User: The target is a GntR family transcriptional regulator from Micrococcaceae.

Target sequence: MVPPAITTVPSSMTAPPGWPVTRRPRLANGAPVSVDESWLPPHLLPDLLSSDLTGSLYRALGAAGHPVEQAEQTVEAAAASVETAALLGIAPGAPVLLFKRRSFTGTEEPGTPIEYAISTYRSDRYQVSMRLALG

Starting binder: SDDDVLVALEIDADEDGRAFLIELTSDGTITVFLADDGSDDRERLDEARVRLDDNVRIRSRVRRRDGRLIVRVFIGDGDDPVAEAAFDLD

The predicted pose of the binder on its target:
Amino acid sequence: MVPPAITTVPSSMTAPPGWPVTRRPRLANGAPVSVDESWLPPHLLPDLLSSDLTGSLYRALGAAGHPVEQAEQTVEAAAASVETAALLGIAPGAPVLLFKRRSFTGTEEPGTPIEYAISTYRSDRYQVSMRLALG
Amino acid sequence: SDDDVLVALEIDADEDGRAFLIELTSDGTITVFLADDGSDDRERLDEARVRLDDNVRIRSRVRRRDGRLIVRVFIGDGDDPVAEAAFDLD
């Protein structure tokens, strides 16, 4: 007898279905160093788009009544997608660092999901970068 | 003696620009710091030794509880944190 649910295991670090995404390159000294992608619940997006997002997204979420009170983050190595590579000015498939986040409102466990985010850093320009030593 | 930083993670702790900084160095040490915005000052909160192997995955979890932020650091798929620190929000 095979458990039927095993094929869905990686969903904990993937965007919830139906959430819109915002995607923004980040610059240092005029050059892109990362691409930030943020998935937000559809019902919050109009309020967030009408707010001042020049500050922290967490501040904007708190001001909208959805304070981020818990978060999980994972960092891992990956190959750049065609879209990410174009935004970063690197070759498709070039090595990058993925910082994946899930943010939650509420102090219960589990909390209520409020954001899923991926920040993709080019590995040659990360000021404080992941570098795994292979022993 | 001096070890290279292999991985550094930053988790924003509050709106005042304080953050947890989690560093893995080449000697297999994970250190959790509290750092201030725009400053080189940082306070060591916890540290742990971990075995370095291929495909090391670092997970961190921050949560607000009882007026404190609590960070926990995990390696791979483990359920027990290897490092933990807390910071008062006041």

Expert: All structures and effects described here are computed predictions and may not reflect real binding.

User: Binder Arg59 rests on target Thr74, and Arg61 forms a salt bridge with target Glu72. Tell me if R59L with R61E compromises predicted binding.

Expert: Yes, and no reliable complex emerges. Glu61 may repel Glu72, though neither substitution is tested alone. The starting binder remains the template, the best design so far.

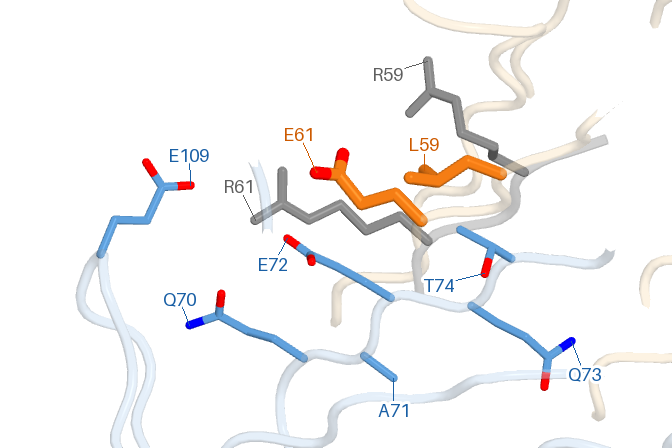
R59L and R61E near target Glu72 and Thr74, with old side chains gray, new ones orange and target residues blue. The close-ups each come from a single predicted structure, whose polar contacts are dashed; the discussion ignores those that don't recur across predictions.

User: The binder's loop residue Asp54 has no steady target contact. Tell me plainly whether D54Q helps or harms modelled binding.

Expert: Neither, really. Gln54 only grazes target Leu132, probably too lightly to matter. The template stays.

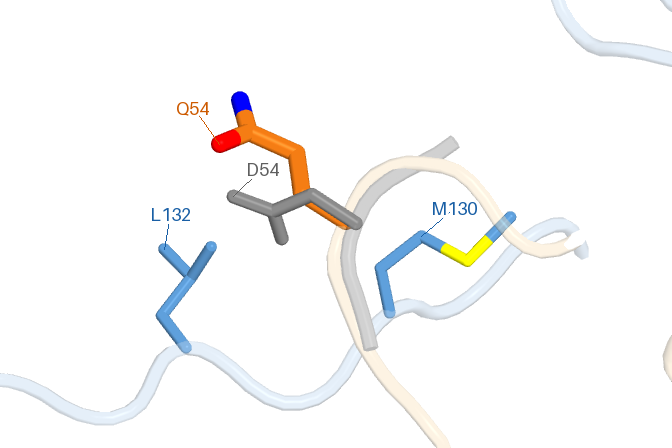
D54Q near target Met130 and Leu132.

User: Binder Leu6 also lacks a steady contact. Is L6I predicted to strengthen or weaken binding?

Expert: Neither, so it isn't kept. Ile6 brushes target Leu97 and Tyr126, while binder Leu9 loses target Val75. Exchanging similar hydrophobic side chains seems to matter little here.

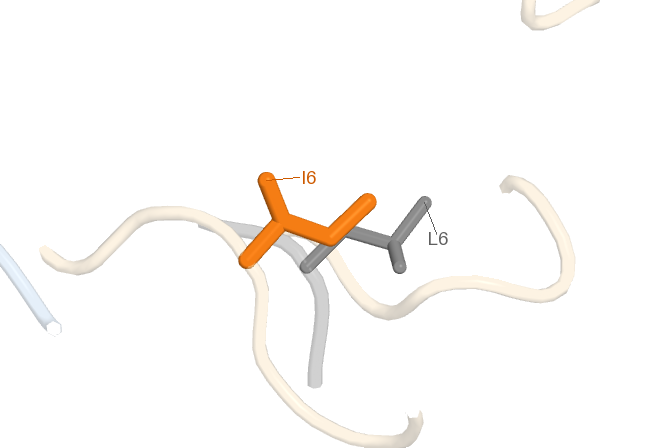
L6I, with no target residue close enough to show.

User: Binder Glu15 has no steady contact, while Arg59 and Arg61 meet target Thr74 and Glu72. Do E15Y, R59E and R61L together weaken or strengthen the predicted grip?

Expert: They weaken it and are dropped. The binding mode becomes uncertain. Losing the positive charge beside Glu72 is again a plausible cause, though not an isolated one.

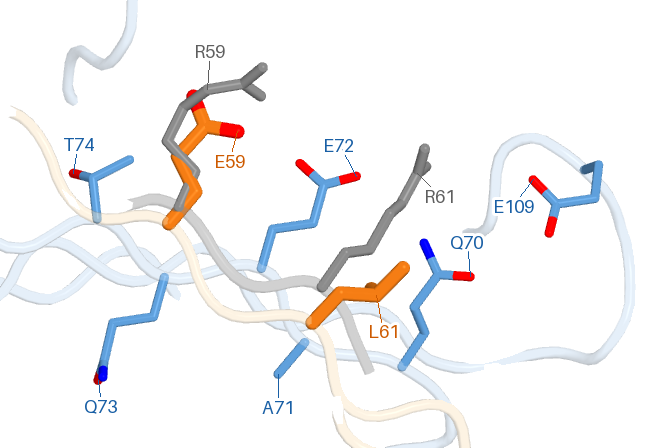
R59E and R61L near target Glu72 and Thr74.

User: Binder Asp12 has no steady contact, and Arg61 pairs with target Glu72. Should D12E with R61K be considered a gain-of-binding variant?

Expert: Yes, it is predicted to gain binding and becomes the template. Glu12 forms a backbone hydrogen bond with target Leu132 and lies against Ala133. Lys61 still touches Glu72, without the salt bridge, and binder Leu9 shifts from target Val75 to Gln73. Better strand pairing may explain the gain, but the substitutions share the credit.

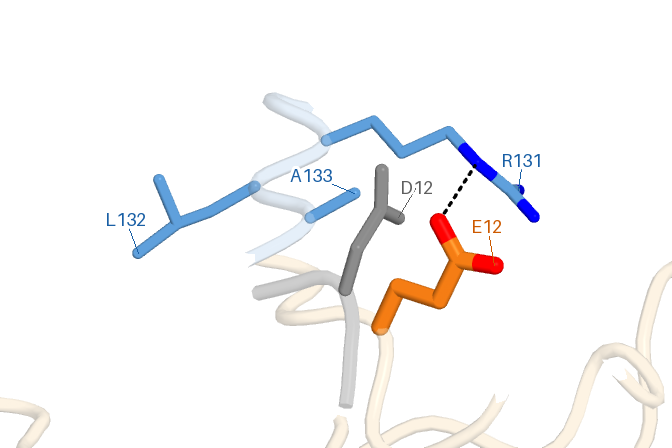
D12E beside target Arg131, Leu132 and Ala133.

User: Binder Leu9 touches target Gln73, Lys61 touches Glu72, and Arg64 hydrogen-bonds to the backbones of Glu69 and Gly135. Tell me if combining L9K, K61R and R64Y compromises modelled binding.

Expert: Yes, severely, with no dependable pose, so the template stays. Arg61 was tolerated at the start, which casts suspicion on the others. Lys9 may bring charge into a largely hydrophobic patch, and Tyr64 may fit poorly.

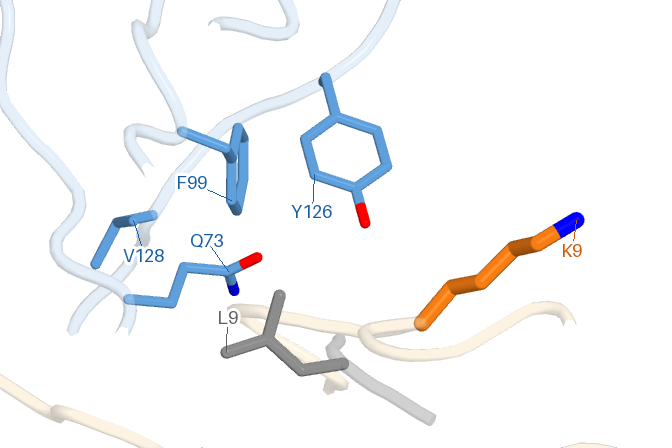
L9K near target Gln73, Phe99, Tyr126 and Val128.

User: Take binder Arg64 alone, with those bonds to target Glu69 and Gly135. Does R64K help or harm predicted binding?

Expert: Neither, and it isn't adopted. Lys64 preserves both bonds, so it seems a fair substitute. Binder Leu6 gains a backbone bond to target Val128 and Leu9 reaches Leu132, without evident benefit.

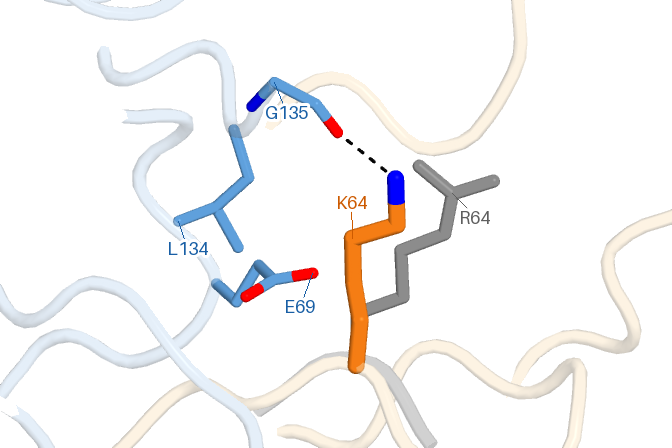
R64K near target Glu69, Leu134 and Gly135.

User: Binder Val7 sits against target Val75 and Phe99, while Arg57 touches Thr74 and forms a salt bridge with Glu76. Is V7A with R57Y predicted to strengthen or weaken binding?

Expert: To weaken it, so the template stands. No trustworthy pose results. Alanine probably underfills the hydrophobic patch, and tyrosine cannot form the salt bridge; either could be responsible.

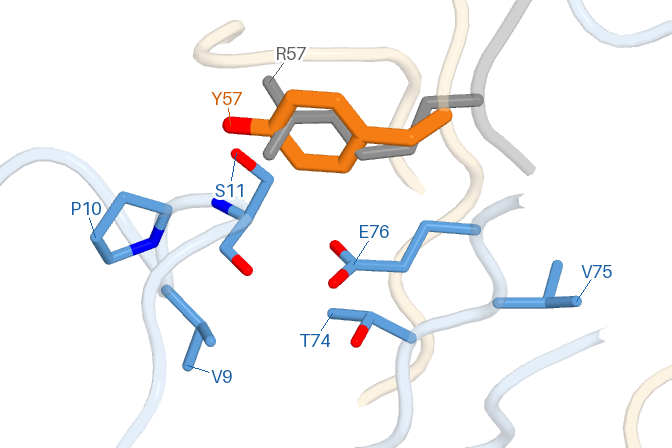
R57Y near target Thr74, Val75 and Glu76.

User: Binder Val5 contacts target Gln127, and Ile58 pairs its backbone with Val75. Do V5F and I58Y weaken or strengthen the computed grip?

Expert: They weaken it greatly and are discarded. The binder has no convincing placement. Either aromatic ring might crowd the interface or disturb the binder's fold.

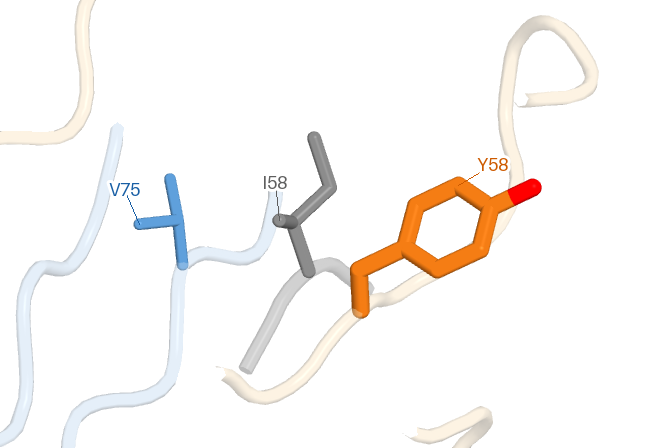
I58Y beside target Val75.

User: Binder Ser60 makes a backbone hydrogen bond with target Gln73. Should S60E count as a predicted gain of binding?

Expert: Yes, and it joins the template. Glu60 keeps that bond and adds another to Gln73, probably thanks to its longer reach. Binder Leu6 also bonds to the backbone of target Val128, and Leu9 moves from Gln73 to Leu132.

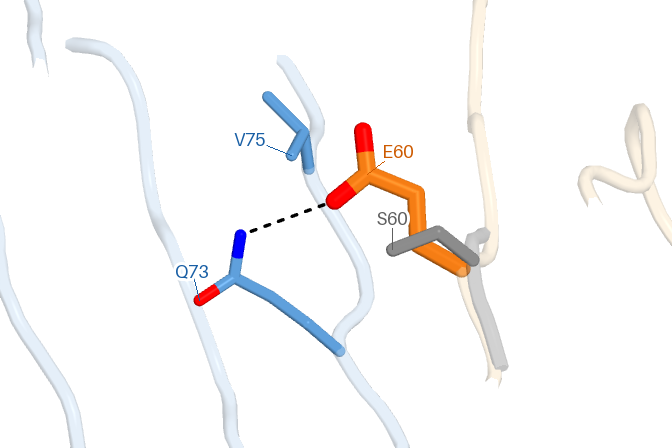
S60E near target Gln73 and Val75.

User: In this template, binder Arg64 pairs with target Glu69's backbone and rests on Gly135. Tell me if R64K compromises predicted binding here.

Expert: It doesn't; it is predicted to strengthen it and is carried forward. Lys64 retains those contacts and hydrogen-bonds to Gly135's backbone. Binder Glu12 and Asp14 gain backbone bonds to target Leu134, although Glu60 loses its extra bond. The extended pairing may explain the gain, but since R64K was neutral earlier, its benefit appears to depend on context.

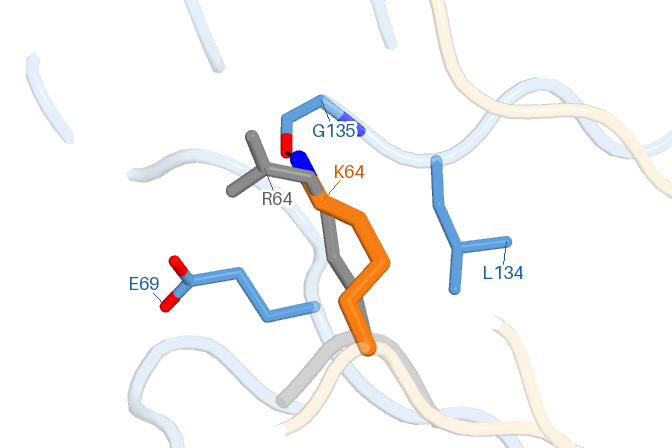
R64K beside target Glu69, Leu134 and Gly135.

User: Binder Leu6 pairs with target Val128. Glu12 pairs with Leu132 and Leu134, touches Ala133 and forms a salt bridge with Arg131. Arg57 touches Thr74 and bridges to Glu76. Do L6I, E12D and R57K together help or harm modelled binding?

Expert: They harm it greatly and aren't kept. Ile6 holds its bond and Glu60 regains its extra one. Asp12 keeps Arg131 and Leu132 but loses Ala133 and Leu134, and binder Asp14 also releases Leu134. Lys57 lacks the salt bridge. L6I was neutral before, so the shorter side chains at 12 and 57 are likelier causes.

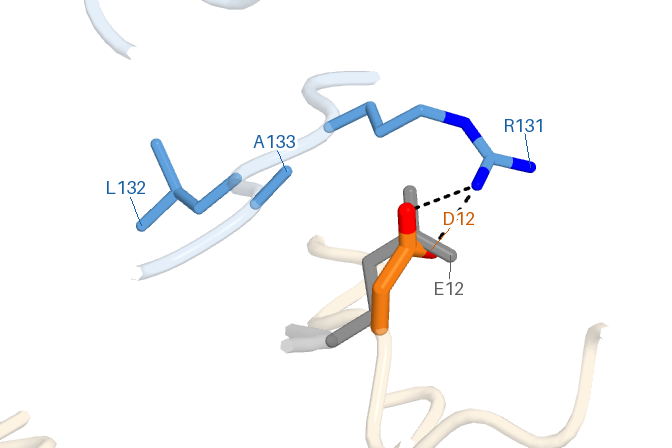
E12D beside target Arg131, Leu132 and Ala133.

User: Binder Arg57 meets target Thr74 and Glu76, Val62 pairs with Ala71 and touches Leu134, and Arg63 rests on Gln70. Are R57S, V62Y and R63V predicted to strengthen or weaken binding?

Expert: To weaken it sharply, so the template stays. Ser57 loses the salt bridge and only skims the target, Val63 keeps Gln70, and Tyr62 additionally reaches Leu132. Glu60 regains its extra bond, but binder Leu6 loses its backbone bond to Val128, and Glu12 and Asp14 theirs to Leu134. The bulky tyrosine may pry that pairing open.

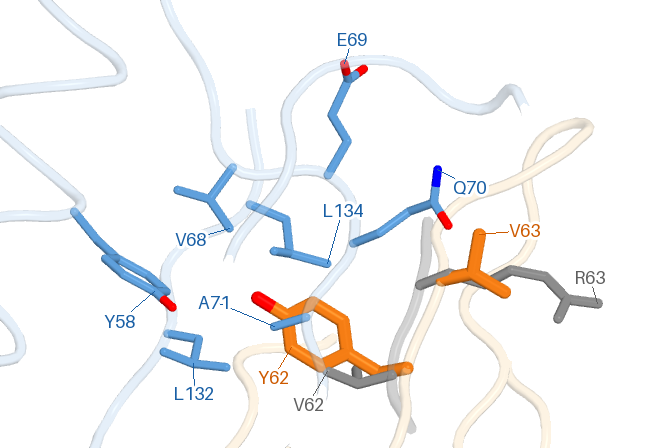
V62Y and R63V near target Gln70, Ala71, Leu132 and Leu134.

User: Binder Arg57 bridges to target Glu76, and Lys64 bonds to Glu69 and Gly135. Do R57Y and K64G weaken or strengthen the predicted grip?

Expert: They weaken it greatly, leave no credible pose and are dropped. Tyrosine removes the charge pairing, and flexible glycine may loosen the strand's end.

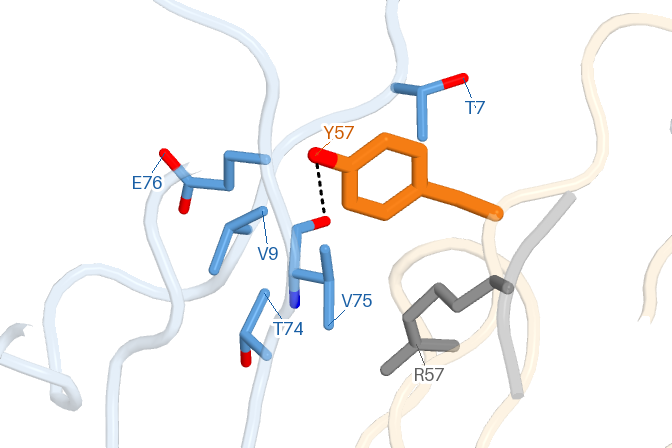
R57Y beside target Thr74, Val75 and Glu76.

User: Binder Ala8 pairs its backbone with target Val128 and Met130, Leu9 touches Met130 and Leu132, and Val62 meets Ala71 and Leu134. Should A8S, L9V and V62I be considered a gain-of-binding variant?

Expert: Yes, by prediction, and it becomes the template. Ser8 and Ile62 keep the same partners, Val9 lightly touches target Gln73, Phe99 and Met130, and Glu60 recovers its extra bond to Gln73. The contacts don't clearly explain the gain. Isoleucine may fill its space better, and valine favors strands, but no substitution is isolated.

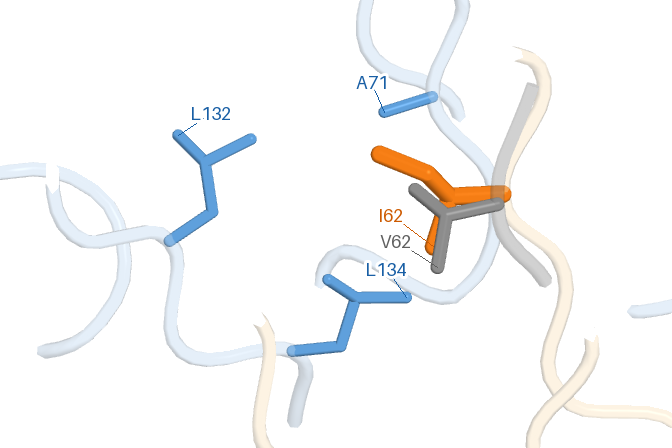
V62I near target Ala71, Leu132 and Leu134.

User: Binder Leu6 still pairs with target Val128. Tell me if L6I compromises predicted binding now.

Expert: No, it is essentially unchanged, and the template stays. Ile6 makes the same backbone bond, which presumably suits either side chain.

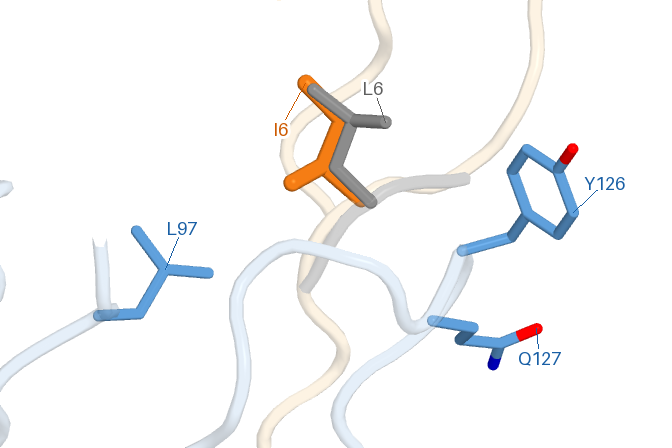
L6I near target Leu97, Tyr126 and Gln127.

User: Which design is best overall, and what does this target want?

Expert: The best carries A8S, L9V, D12E, S60E, R61K, V62I and R64K. It is predicted to bind far better than the start, with a confidently modelled interface.

Final binder: SDDDVLVSVEIEADEDGRAFLIELTSDGTITVFLADDGSDDRERLDEARVRLDDNVRIREKIRKRDGRLIVRVFIGDGDDPVAEAAFDLD

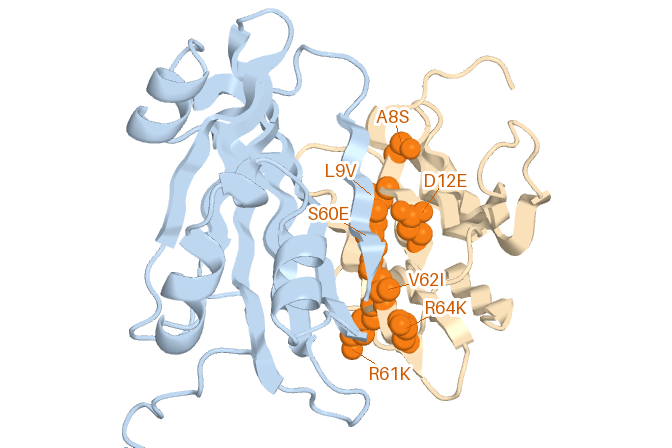
The final complex, with the target pale blue, the binder pale orange and side chains that differ from the start as orange spheres.

The predictions favor a binder that pairs backbones with two target strands. Binder residues 6, 8, 10, 12 and 14 follow target Val128 to Leu134, while residues 56, 58, 60, 62 and 64 run from Ala77 back to Glu69.

Among binder side chains, they favor glutamates at 10 and 12 beside target Arg131, and at 60 beside Gln73. Positive residues suit the acidic stretch of the target: Arg57 by Glu76, Lys61 by Glu72 and Arg63 by Glu109, with Lys64 reaching Gly135. Modest hydrophobic residues suit 7 and 9, near target Phe99, and 62, against Ala71 and Leu134.

They disfavor variants that put aromatic rings at 5, 57, 58, 62 or 64, bring lysine to 9, shorten Val7 or Glu12, replace Arg57, or remove the positive charge at 59, 61 or 64. These warnings all come from combined substitutions, so the blame at any one position remains uncertain.